# Side-chain swaps in a nanobody against Nlp

The target was the DNA-binding transcriptional regulator Nlp from an unclassified Candidatus Accumulibacter.

Target sequence: MEPADIQCALKKARTSQAEIARKLGVSPTTVTYVVTGKSTSRRIATAIAAATGLTLDVLWPGRYSTPKETA

Starting nanobody, numbered sequentially along the chain: QVQLVESGGGVVQTGDSLMLSCTVSGHISGNNAVGWFRQTPRKQREFVAAIRLGGSFTIYGNSVKGRFTVSRDNAKNMVYLRMNSLKPEDTAVYFCAVRGYDEDTLRDPEFYLYWGQGTQVTVSS

Predicted complex (target, then binder):
């Protein structure tokens, strides 16, 4: 997804990048970098996925690999 | 925003069964997961179980595997934790929490964005 689409999804979920930063105890700039794909953080990405109800692969295709599931 | 409310806690005896409920409301989908955690005064918050809201994935903490079962009823927006063969060591405040689904970090409370207020479970000897 484009950064603007991610921000729109957050707004539709009645939250924001700043609110996610506050809940996680990280800077808003750090969250912005993950949204724009300038950096990676599985923890922040997972929080955005939690808030939007979307998967990591929908939000950032190919950016967050999952270890092979054995069970 | 997601809101979670735990219920079903109480005082029971060793060997008893108890079922906890977590009512999940707000913006959620099958791409979310709900985890159960427990907290005692002397220990860090311990992972108990997690379930993906879509599909059929569950995972359990080592101390509860074989005794506890996590399940869901999506039509009612409920997640359940059935606790069998309870021991005094299971005494804790139990929390449910919501995250985005990612199977390799489900045990880590730092990956859960929204939390309930907790329900007390006390197991008497």
């Amino acid at each position: 997804m484009e950064p603007a689409d991610i921000q729109c999804a957050l707004k539709k979920a009645r939250t924001s990048q700043a609110e996610i930063a506050r809940k996680l105890g990280v800077s808003p700039t750090t969250v912005t970098y993950v949204v724009t794909g300038k950096s990676t953080s599985r923890r922040i990405a997972t929080a955005i996925a939690a808030a939007t109800g979307l998967t990591l692969d929908v939000l950032w295709p190919g950016r967050y690999s999952t270890p092979k599931e054995t069970a | 925003q997601v809101q979670l409310v735990e219920s079903g806690g109480g005082v029971v005896q060793t060997g008893d069964s108890l079922m906890l409920s977590c009512t999940v409301s707000g913006h959620i989908s099958g791409n979310n997961a709900v985890g159960w955690f427990r907290q005692t005064p002397r220990k860090q918050r311990e992972f108990v179980a997690a379930i993906r809201l879509g599909g059929s994935f569950t995972i359990y903490g080592n101390s509860v595997k074989g005794r506890f079962t996590v399940s869901r009823d999506n039509a009612k927006n409920m997640v359940y934790l059935r606790m069998n063969s309870l021991k005094p060591e299971d005494t804790a405040v139990y929390f449910c929490a919501v995250r985005g689904y990612d199977e390799d970090t489900l045990r880590d409370p730092e990956f859960y964005l929204y939390w309930g207020q907790g329900t007390q479970v006390t197991v008497s000897s």

All complexes here were modelled, and all binding outcomes were predicted from them rather than measured.

## Round 1: asparagine 32 to leucine, glutamate 103 to alanine, phenylalanine 111 to tyrosine

In the binder's CDR1 loop, Asn32 hydrogen-bonded to the backbone of target Ala50. In CDR3, Glu103 grazed target Thr66, while Phe111 lay against target Arg42, Arg43 and Thr46. With these swaps in place, predicted binding rose, and all three were carried forward.

Leu32 traded the hydrogen bond for nonpolar contact with Ala50, Ala103 made no lasting contact, and Tyr111 kept the same partners. Leucine may have suited alanine's methyl group, and tyrosine the polar arginines, but credit could not be divided.

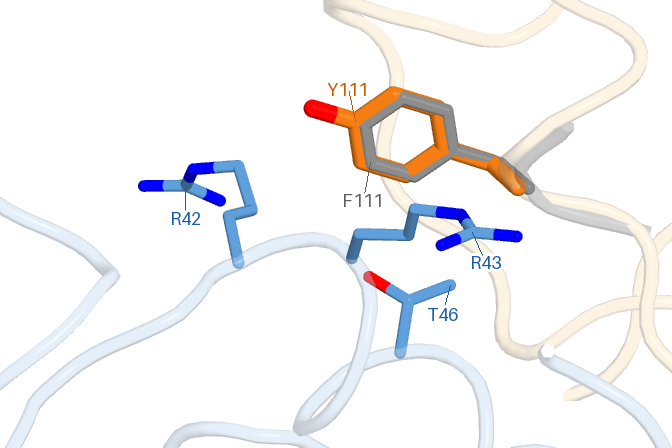
Phenylalanine 111 to tyrosine beside target Arg42, Arg43 and Thr46, with the old side chain gray, the new one orange and the target blue. In every panel, a dashed line is a polar contact in that particular model; the discussion ignores those that don't recur across predictions.

## Round 2: leucine 32 to tyrosine, arginine 99 to lysine, tyrosine 111 to phenylalanine

Binder Leu32 touched target Ala50, Arg99 in CDR3 touched Thr46, and Tyr111 covered Arg42, Arg43 and Thr46. By the model's reckoning, this variant was a far weaker binder than the best design so far.

Tyr32 gained a bond to the Ala50 backbone and reached Gly53, while the other two kept their partners. However, binder His27 lost target Ala13 and Thr52, perhaps because the larger ring shifted CDR1.

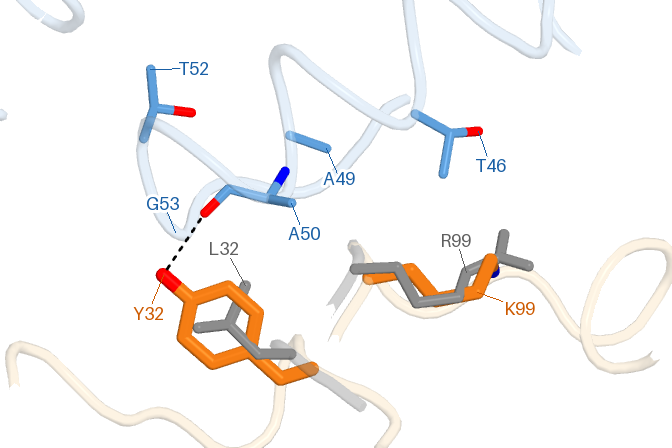
Leucine 32 to tyrosine and arginine 99 to lysine near target Thr46, Ala50 and Gly53.

## Round 3: asparagine 31 to glutamate, aspartate 102 to asparagine, leucine 113 to phenylalanine

Binder Asn31 bonded to the target's Gly53 backbone and touched Thr55. Asp102 formed a salt bridge with target Arg42, and Leu113 nestled among Lys23, Leu24, Ala47 and Ala50. The predicted outcome was a large loss of binding.

No reliable complex emerged. Removing the salt bridge's negative charge or crowding the leucine's site could have contributed.

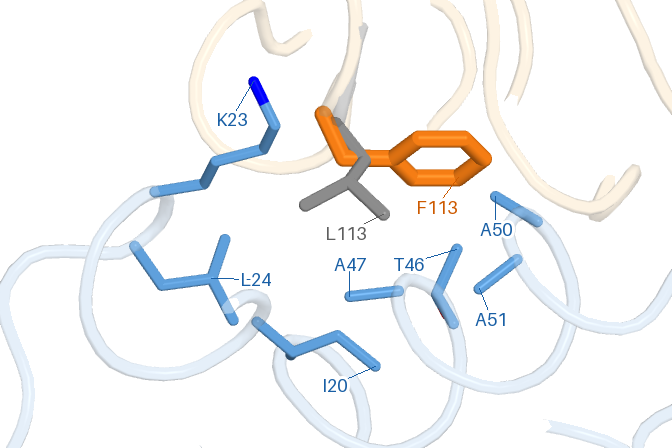
Leucine 113 to phenylalanine, overlaid on the earlier pose near target Lys23, Leu24, Ala47 and Ala50.

## Round 4: serine 56 to glycine, arginine 99 to glutamine, tyrosine 111 to phenylalanine

Binder Ser56, in CDR2, had no steady partner. Arg99 met target Thr46, as did Tyr111, which also met Arg42 and Arg43. The computed verdict was a loss.

The swapped positions kept their contact patterns, and binder Asp104 even gained a salt bridge to target Arg42. The contacts did not explain the decline.

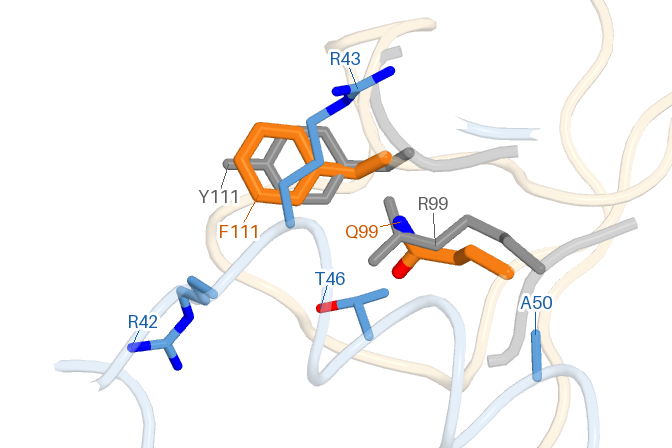
Tyrosine 111 to phenylalanine and arginine 99 to glutamine beside target Arg42, Arg43 and Thr46.

## Round 5: leucine 32 to isoleucine, arginine 99 to histidine, aspartate 104 to serine

Binder Leu32 rested on target Ala50 and Arg99 on Thr46, while Asp104 had no stable contact. With these swaps, predicted binding rose, making this the best design so far and the base for subsequent swaps.

Ile32 brushed target Ala49, Ala50 and Gly53, His99 kept Thr46, and Ser104 skimmed Arg42 and Thr66. Binder Asp102 now pressed against target Arg42 and Leu56, and binder Thr105 against Arg42. Together, the swaps may have let CDR3 settle closer.

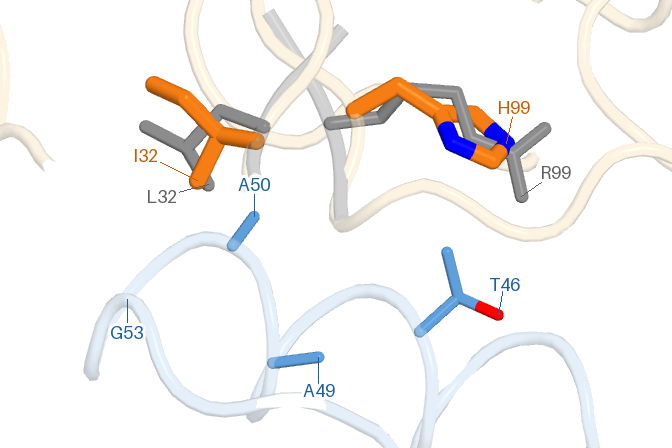
Leucine 32 to isoleucine and arginine 99 to histidine near target Thr46, Ala49, Ala50 and Gly53.

## Round 6: histidine 27 to methionine, tyrosine 101 to arginine, tyrosine 114 to isoleucine

Binder His27 touched target Ala13 and Thr52, bonding to the latter's backbone. Tyr101 grazed target Glu69, and Tyr114 lay against Lys23 and Ala51. The model rated this variant a much weaker binder.

Its placement was uncertain. Methionine could not replace histidine's side-chain hydrogen bonding, one possible cost.

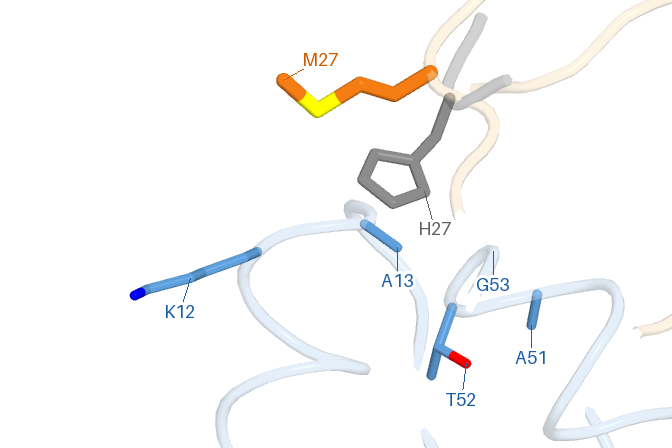
Histidine 27 to methionine, overlaid on the earlier pose near target Ala13 and Thr52.

## Round 7: histidine 99 to isoleucine, serine 104 to aspartate, tyrosine 111 to phenylalanine

Binder His99 and Tyr111 shared target Thr46, while Tyr111 also met Arg42 and Arg43. Ser104 skimmed Arg42 and Thr66. The outcome was a steep loss of predicted binding.

Ile99 only brushed Thr46 and Ala50, Phe111 lost Thr46, and Asp104 had no steady partner. Binder Gly100 and Asp102 picked up Thr46, suggesting a less favorable loop arrangement.

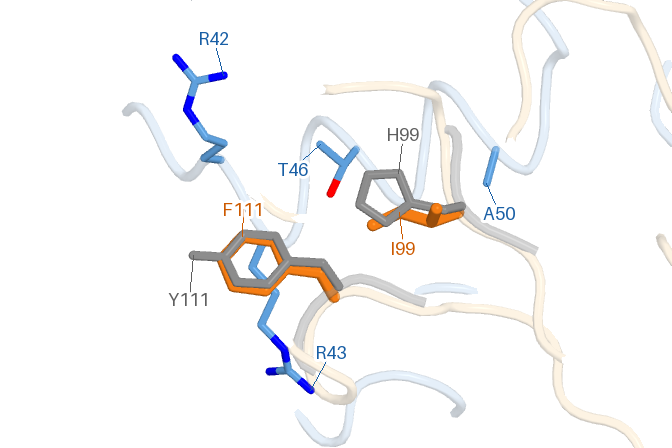
Tyrosine 111 to phenylalanine and histidine 99 to isoleucine around target Arg42, Arg43 and Thr46.

## Round 8: arginine 52 to glutamine, leucine 113 to lysine, tyrosine 114 to serine

Binder Arg52 grazed target Thr55. Leu113 filled a patch formed by target Lys23, Leu24, Ala47, Ala50 and Ala51, with Tyr114 alongside on Lys23 and Ala51. The predicted verdict was a heavy loss.

The model found no convincing pose. Lysine probably suited this largely nonpolar patch poorly, especially beside another lysine.

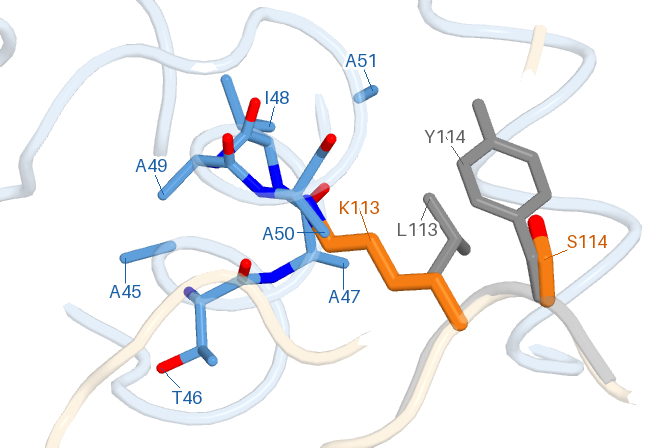
Leucine 113 to lysine and tyrosine 114 to serine, overlaid on the earlier pose near target Ala47, Ala50 and Ala51.

## Round 9: valine 98 to alanine, leucine 113 to methionine, tyrosine 114 to asparagine

Binder Val98 brushed target Ala50, while Leu113 and Tyr114 covered the patch around Lys23 and Ala51. With these swaps, modelled binding fell sharply.

Ala98 lost steady contact. Met113 reached target Ile20 and kept Ala47 and Ala50, but gave up Lys23, Leu24 and Ala51. Asn114 and binder Gln1 hydrogen-bonded to Lys23, apparently too little to replace the lost packing.

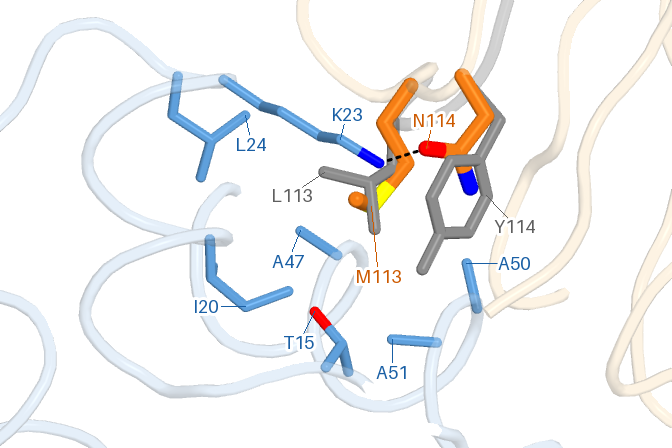
Leucine 113 to methionine and tyrosine 114 to asparagine near target Ile20, Lys23, Ala47 and Ala50.

## Round 10: isoleucine 32 to glutamate, phenylalanine 57 to glutamate, glutamate 110 to tyrosine

Binder Ile32 skimmed target Ala49, Ala50 and Gly53, and Phe57 had no regular partner. Glu110 lay against target Arg43 and bonded to it through its own backbone. By the model's reckoning, this variant bound far more weakly.

No dependable pose appeared. The swaps put charge beside alanines and removed it beside an arginine, both plausible penalties.

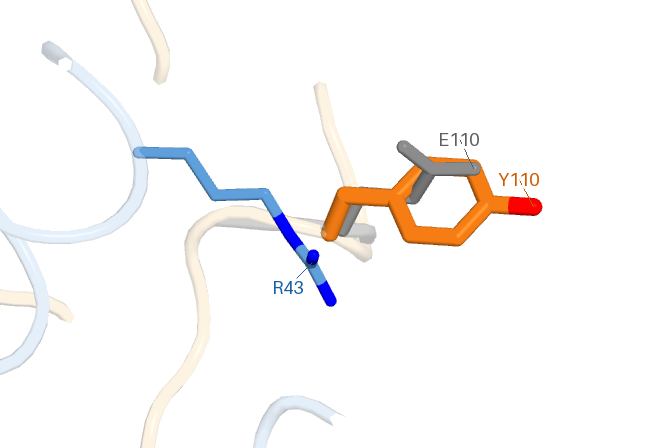
Glutamate 110 to tyrosine, overlaid on the earlier pose beside target Arg43.

## Round 11: isoleucine 32 to leucine, histidine 99 to phenylalanine, threonine 105 to serine

Binder Ile32 lightly touched the target around Ala50, His99 met Thr46, and Thr105 met Arg42. The computed outcome was a large loss of binding.

The complex could not be placed reliably. Leu32 had been tolerated earlier, so suspicion fell more on Phe99, Ser105 or the combination.

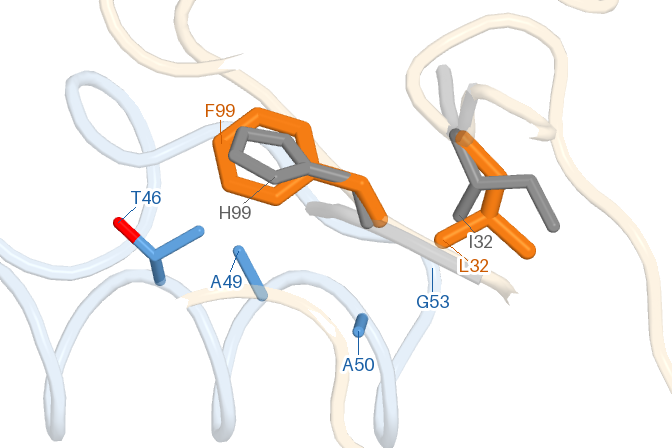
Isoleucine 32 to leucine and histidine 99 to phenylalanine, overlaid on the earlier pose near target Thr46 and Ala50.

## Round 12: serine 29 to lysine, leucine 113 to isoleucine, tyrosine 114 to tryptophan

Binder Ser29 touched target Gly53 and bonded to its backbone. Leu113 and Tyr114 occupied the patch around target Lys23 and Ala51. The model's verdict was a substantial loss.

Lys29 merely grazed Gly53, and binder His27 lost target Thr52. Trp114 added Ala50, but Ile113 touched only Ile20, Lys23 and Ala47. Both loops seemed to fit less well.

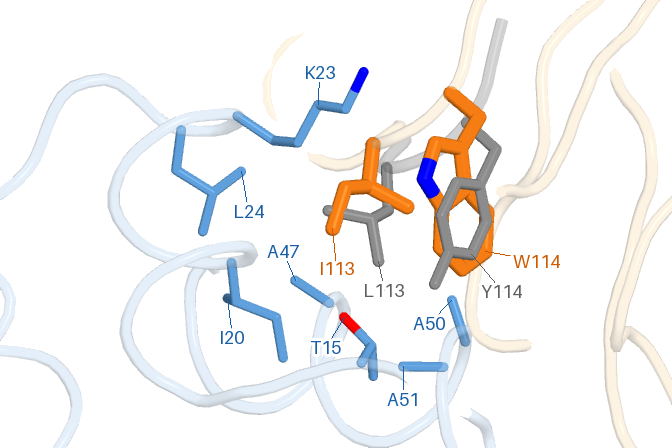
Leucine 113 to isoleucine and tyrosine 114 to tryptophan near target Ile20, Lys23, Ala47 and Ala51.

## Round 13: asparagine 31 to histidine, isoleucine 32 to valine, tyrosine 111 to glutamate

Binder Asn31 engaged target Gly53 and Thr55, Ile32 brushed the Ala50 region, and Tyr111 covered Arg42, Arg43 and Thr46. With these swaps, expected binding dropped steeply.

No trustworthy pose resulted. Glutamate offered the arginines an opposite charge, but the ring's broad surface may have mattered more.

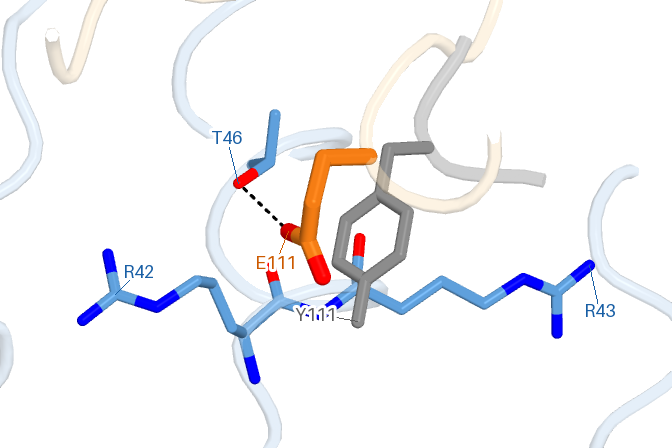
Tyrosine 111 to glutamate with target Arg42, Arg43 and Thr46.

## Round 14: isoleucine 32 to tryptophan, serine 104 to alanine, tyrosine 114 to leucine

Binder Ile32 skimmed target Ala49, Ala50 and Gly53, Ser104 grazed Arg42 and Thr66, and Tyr114 met Lys23 and Ala51. The model judged this variant a far weaker binder.

Its position remained unresolved. Tryptophan may have been too bulky at 32, as tyrosine possibly was.

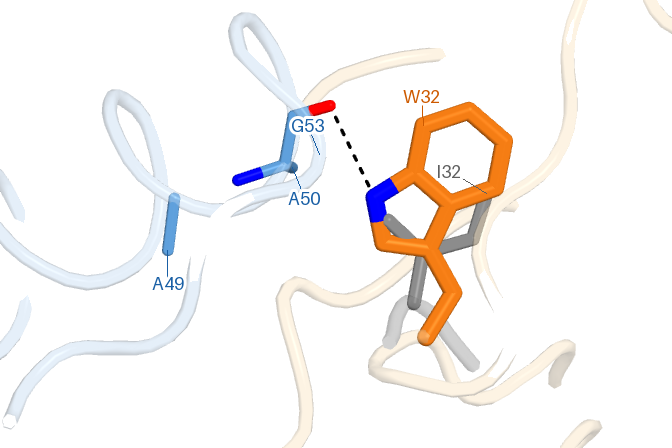
Isoleucine 32 to tryptophan with target Ala49, Ala50 and Gly53.

## Round 15: phenylalanine 57 to glycine, serine 104 to aspartate, tyrosine 111 to phenylalanine

Binder Phe57 lacked steady contact, Ser104 brushed target Arg42 and Thr66, and Tyr111 lay on Arg42, Arg43 and Thr46. The outcome was a large predicted loss.

Gly57 stayed unengaged and Phe111 kept its partners. Asp104 gained a salt bridge to Arg42 and a hydrogen bond to Thr66, but binder Asp102 and Thr105 stopped packing against Arg42, and Leu113 lost target Leu24. The polar gains perhaps cost a close fit.

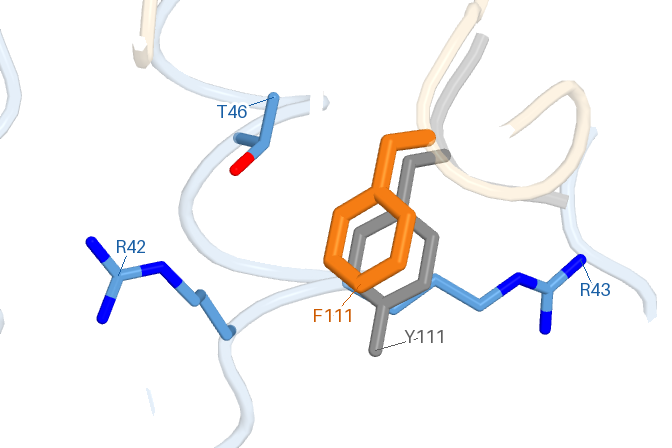
Tyrosine 111 to phenylalanine beside target Arg42, Arg43 and Thr46.

## Round 16: tyrosine 101 to aspartate, tyrosine 111 to phenylalanine, leucine 113 to glutamate

Binder Tyr101 grazed target Glu69, Tyr111 covered Arg42, Arg43 and Thr46, and Leu113 filled the patch around Ala47. The computed verdict was a severe loss.

No credible complex formed. Burying glutamate among alanines was probably costly, and Asp101 may have repelled Glu69.

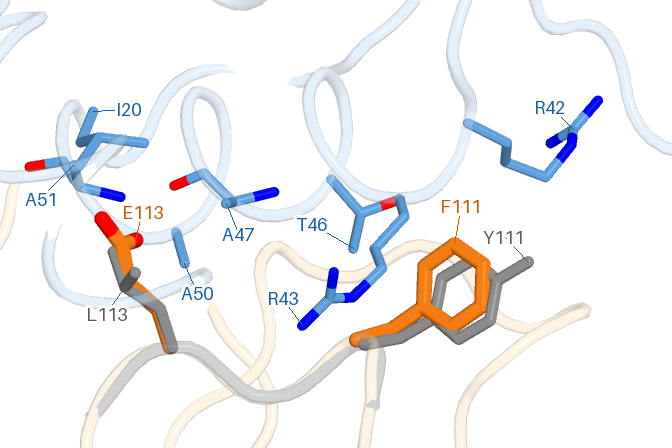
Leucine 113 to glutamate and tyrosine 111 to phenylalanine, overlaid on the earlier pose near target Arg42, Arg43, Ala47 and Ala50.

## Round 17: valine 98 to proline, leucine 113 to valine, tyrosine 114 to aspartate

Binder Val98 brushed target Ala50, Leu113 spanned Lys23, Leu24, Ala47, Ala50 and Ala51, and Tyr114 met Lys23 and Ala51. With these swaps, predicted binding fell a long way.

Pro98 still grazed Ala50, and Asp114 formed a salt bridge with Lys23 but lost Ala51. Val113 lost all three alanines, apparently too short to span the patch.

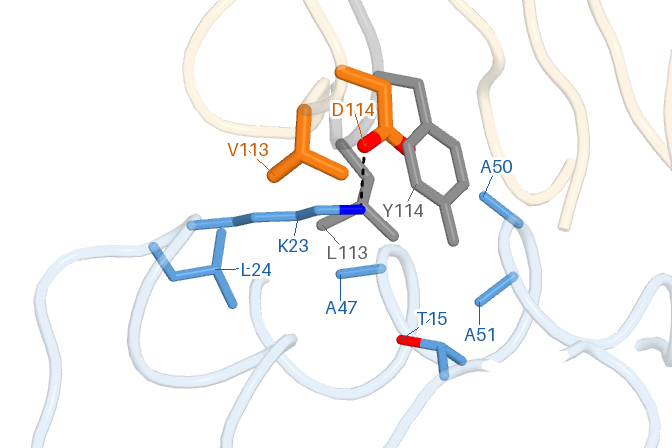
Leucine 113 to valine and tyrosine 114 to aspartate near target Lys23, Leu24, Ala47 and Ala51.

## What this target wants from a binder

The overall best came from round 5, with a confidently modelled interface and far better predicted binding than the start. Its changes were Ile32, His99, Ala103, Ser104 and Tyr111.

Final sequence: QVQLVESGGGVVQTGDSLMLSCTVSGHISGNIAVGWFRQTPRKQREFVAAIRLGGSFTIYGNSVKGRFTVSRDNAKNMVYLRMNSLKPEDTAVYFCAVHGYDASTLRDPEYYLYWGQGTQVTVSS

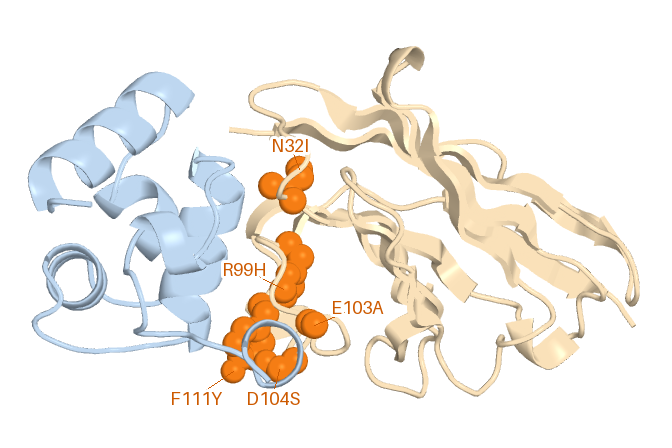
The final complex, with the target pale blue, the binder pale orange and side chains that differ from the start as orange spheres.

Because swaps always came in threes, preferences at single positions remained inferences. In CDR1, the predictions favored the hydrogen-bonding side chains of binder His27, Ser29 and Asn31 along the target's Thr52 and Gly53 backbone, with a medium aliphatic residue at 32. Binder Gln1 added a backbone bond to target Ala13.

In CDR3, they favored His99 against target Thr46, acidic Asp102 and compact Thr105 at Arg42, Glu110 at Arg43, and Tyr111 across all three. Binder Leu113 and Tyr114 supplied nonpolar and aromatic cover for the patch from target Lys23 and Leu24 to Ala47, Ala50 and Ala51. Every variant that replaced Tyr111, Leu113 or Tyr114 was predicted to bind worse.

The predictions argued against charge at binder positions 32 and 113, large rings at 32, and new salt bridges or hydrogen bonds gained at the expense of close packing.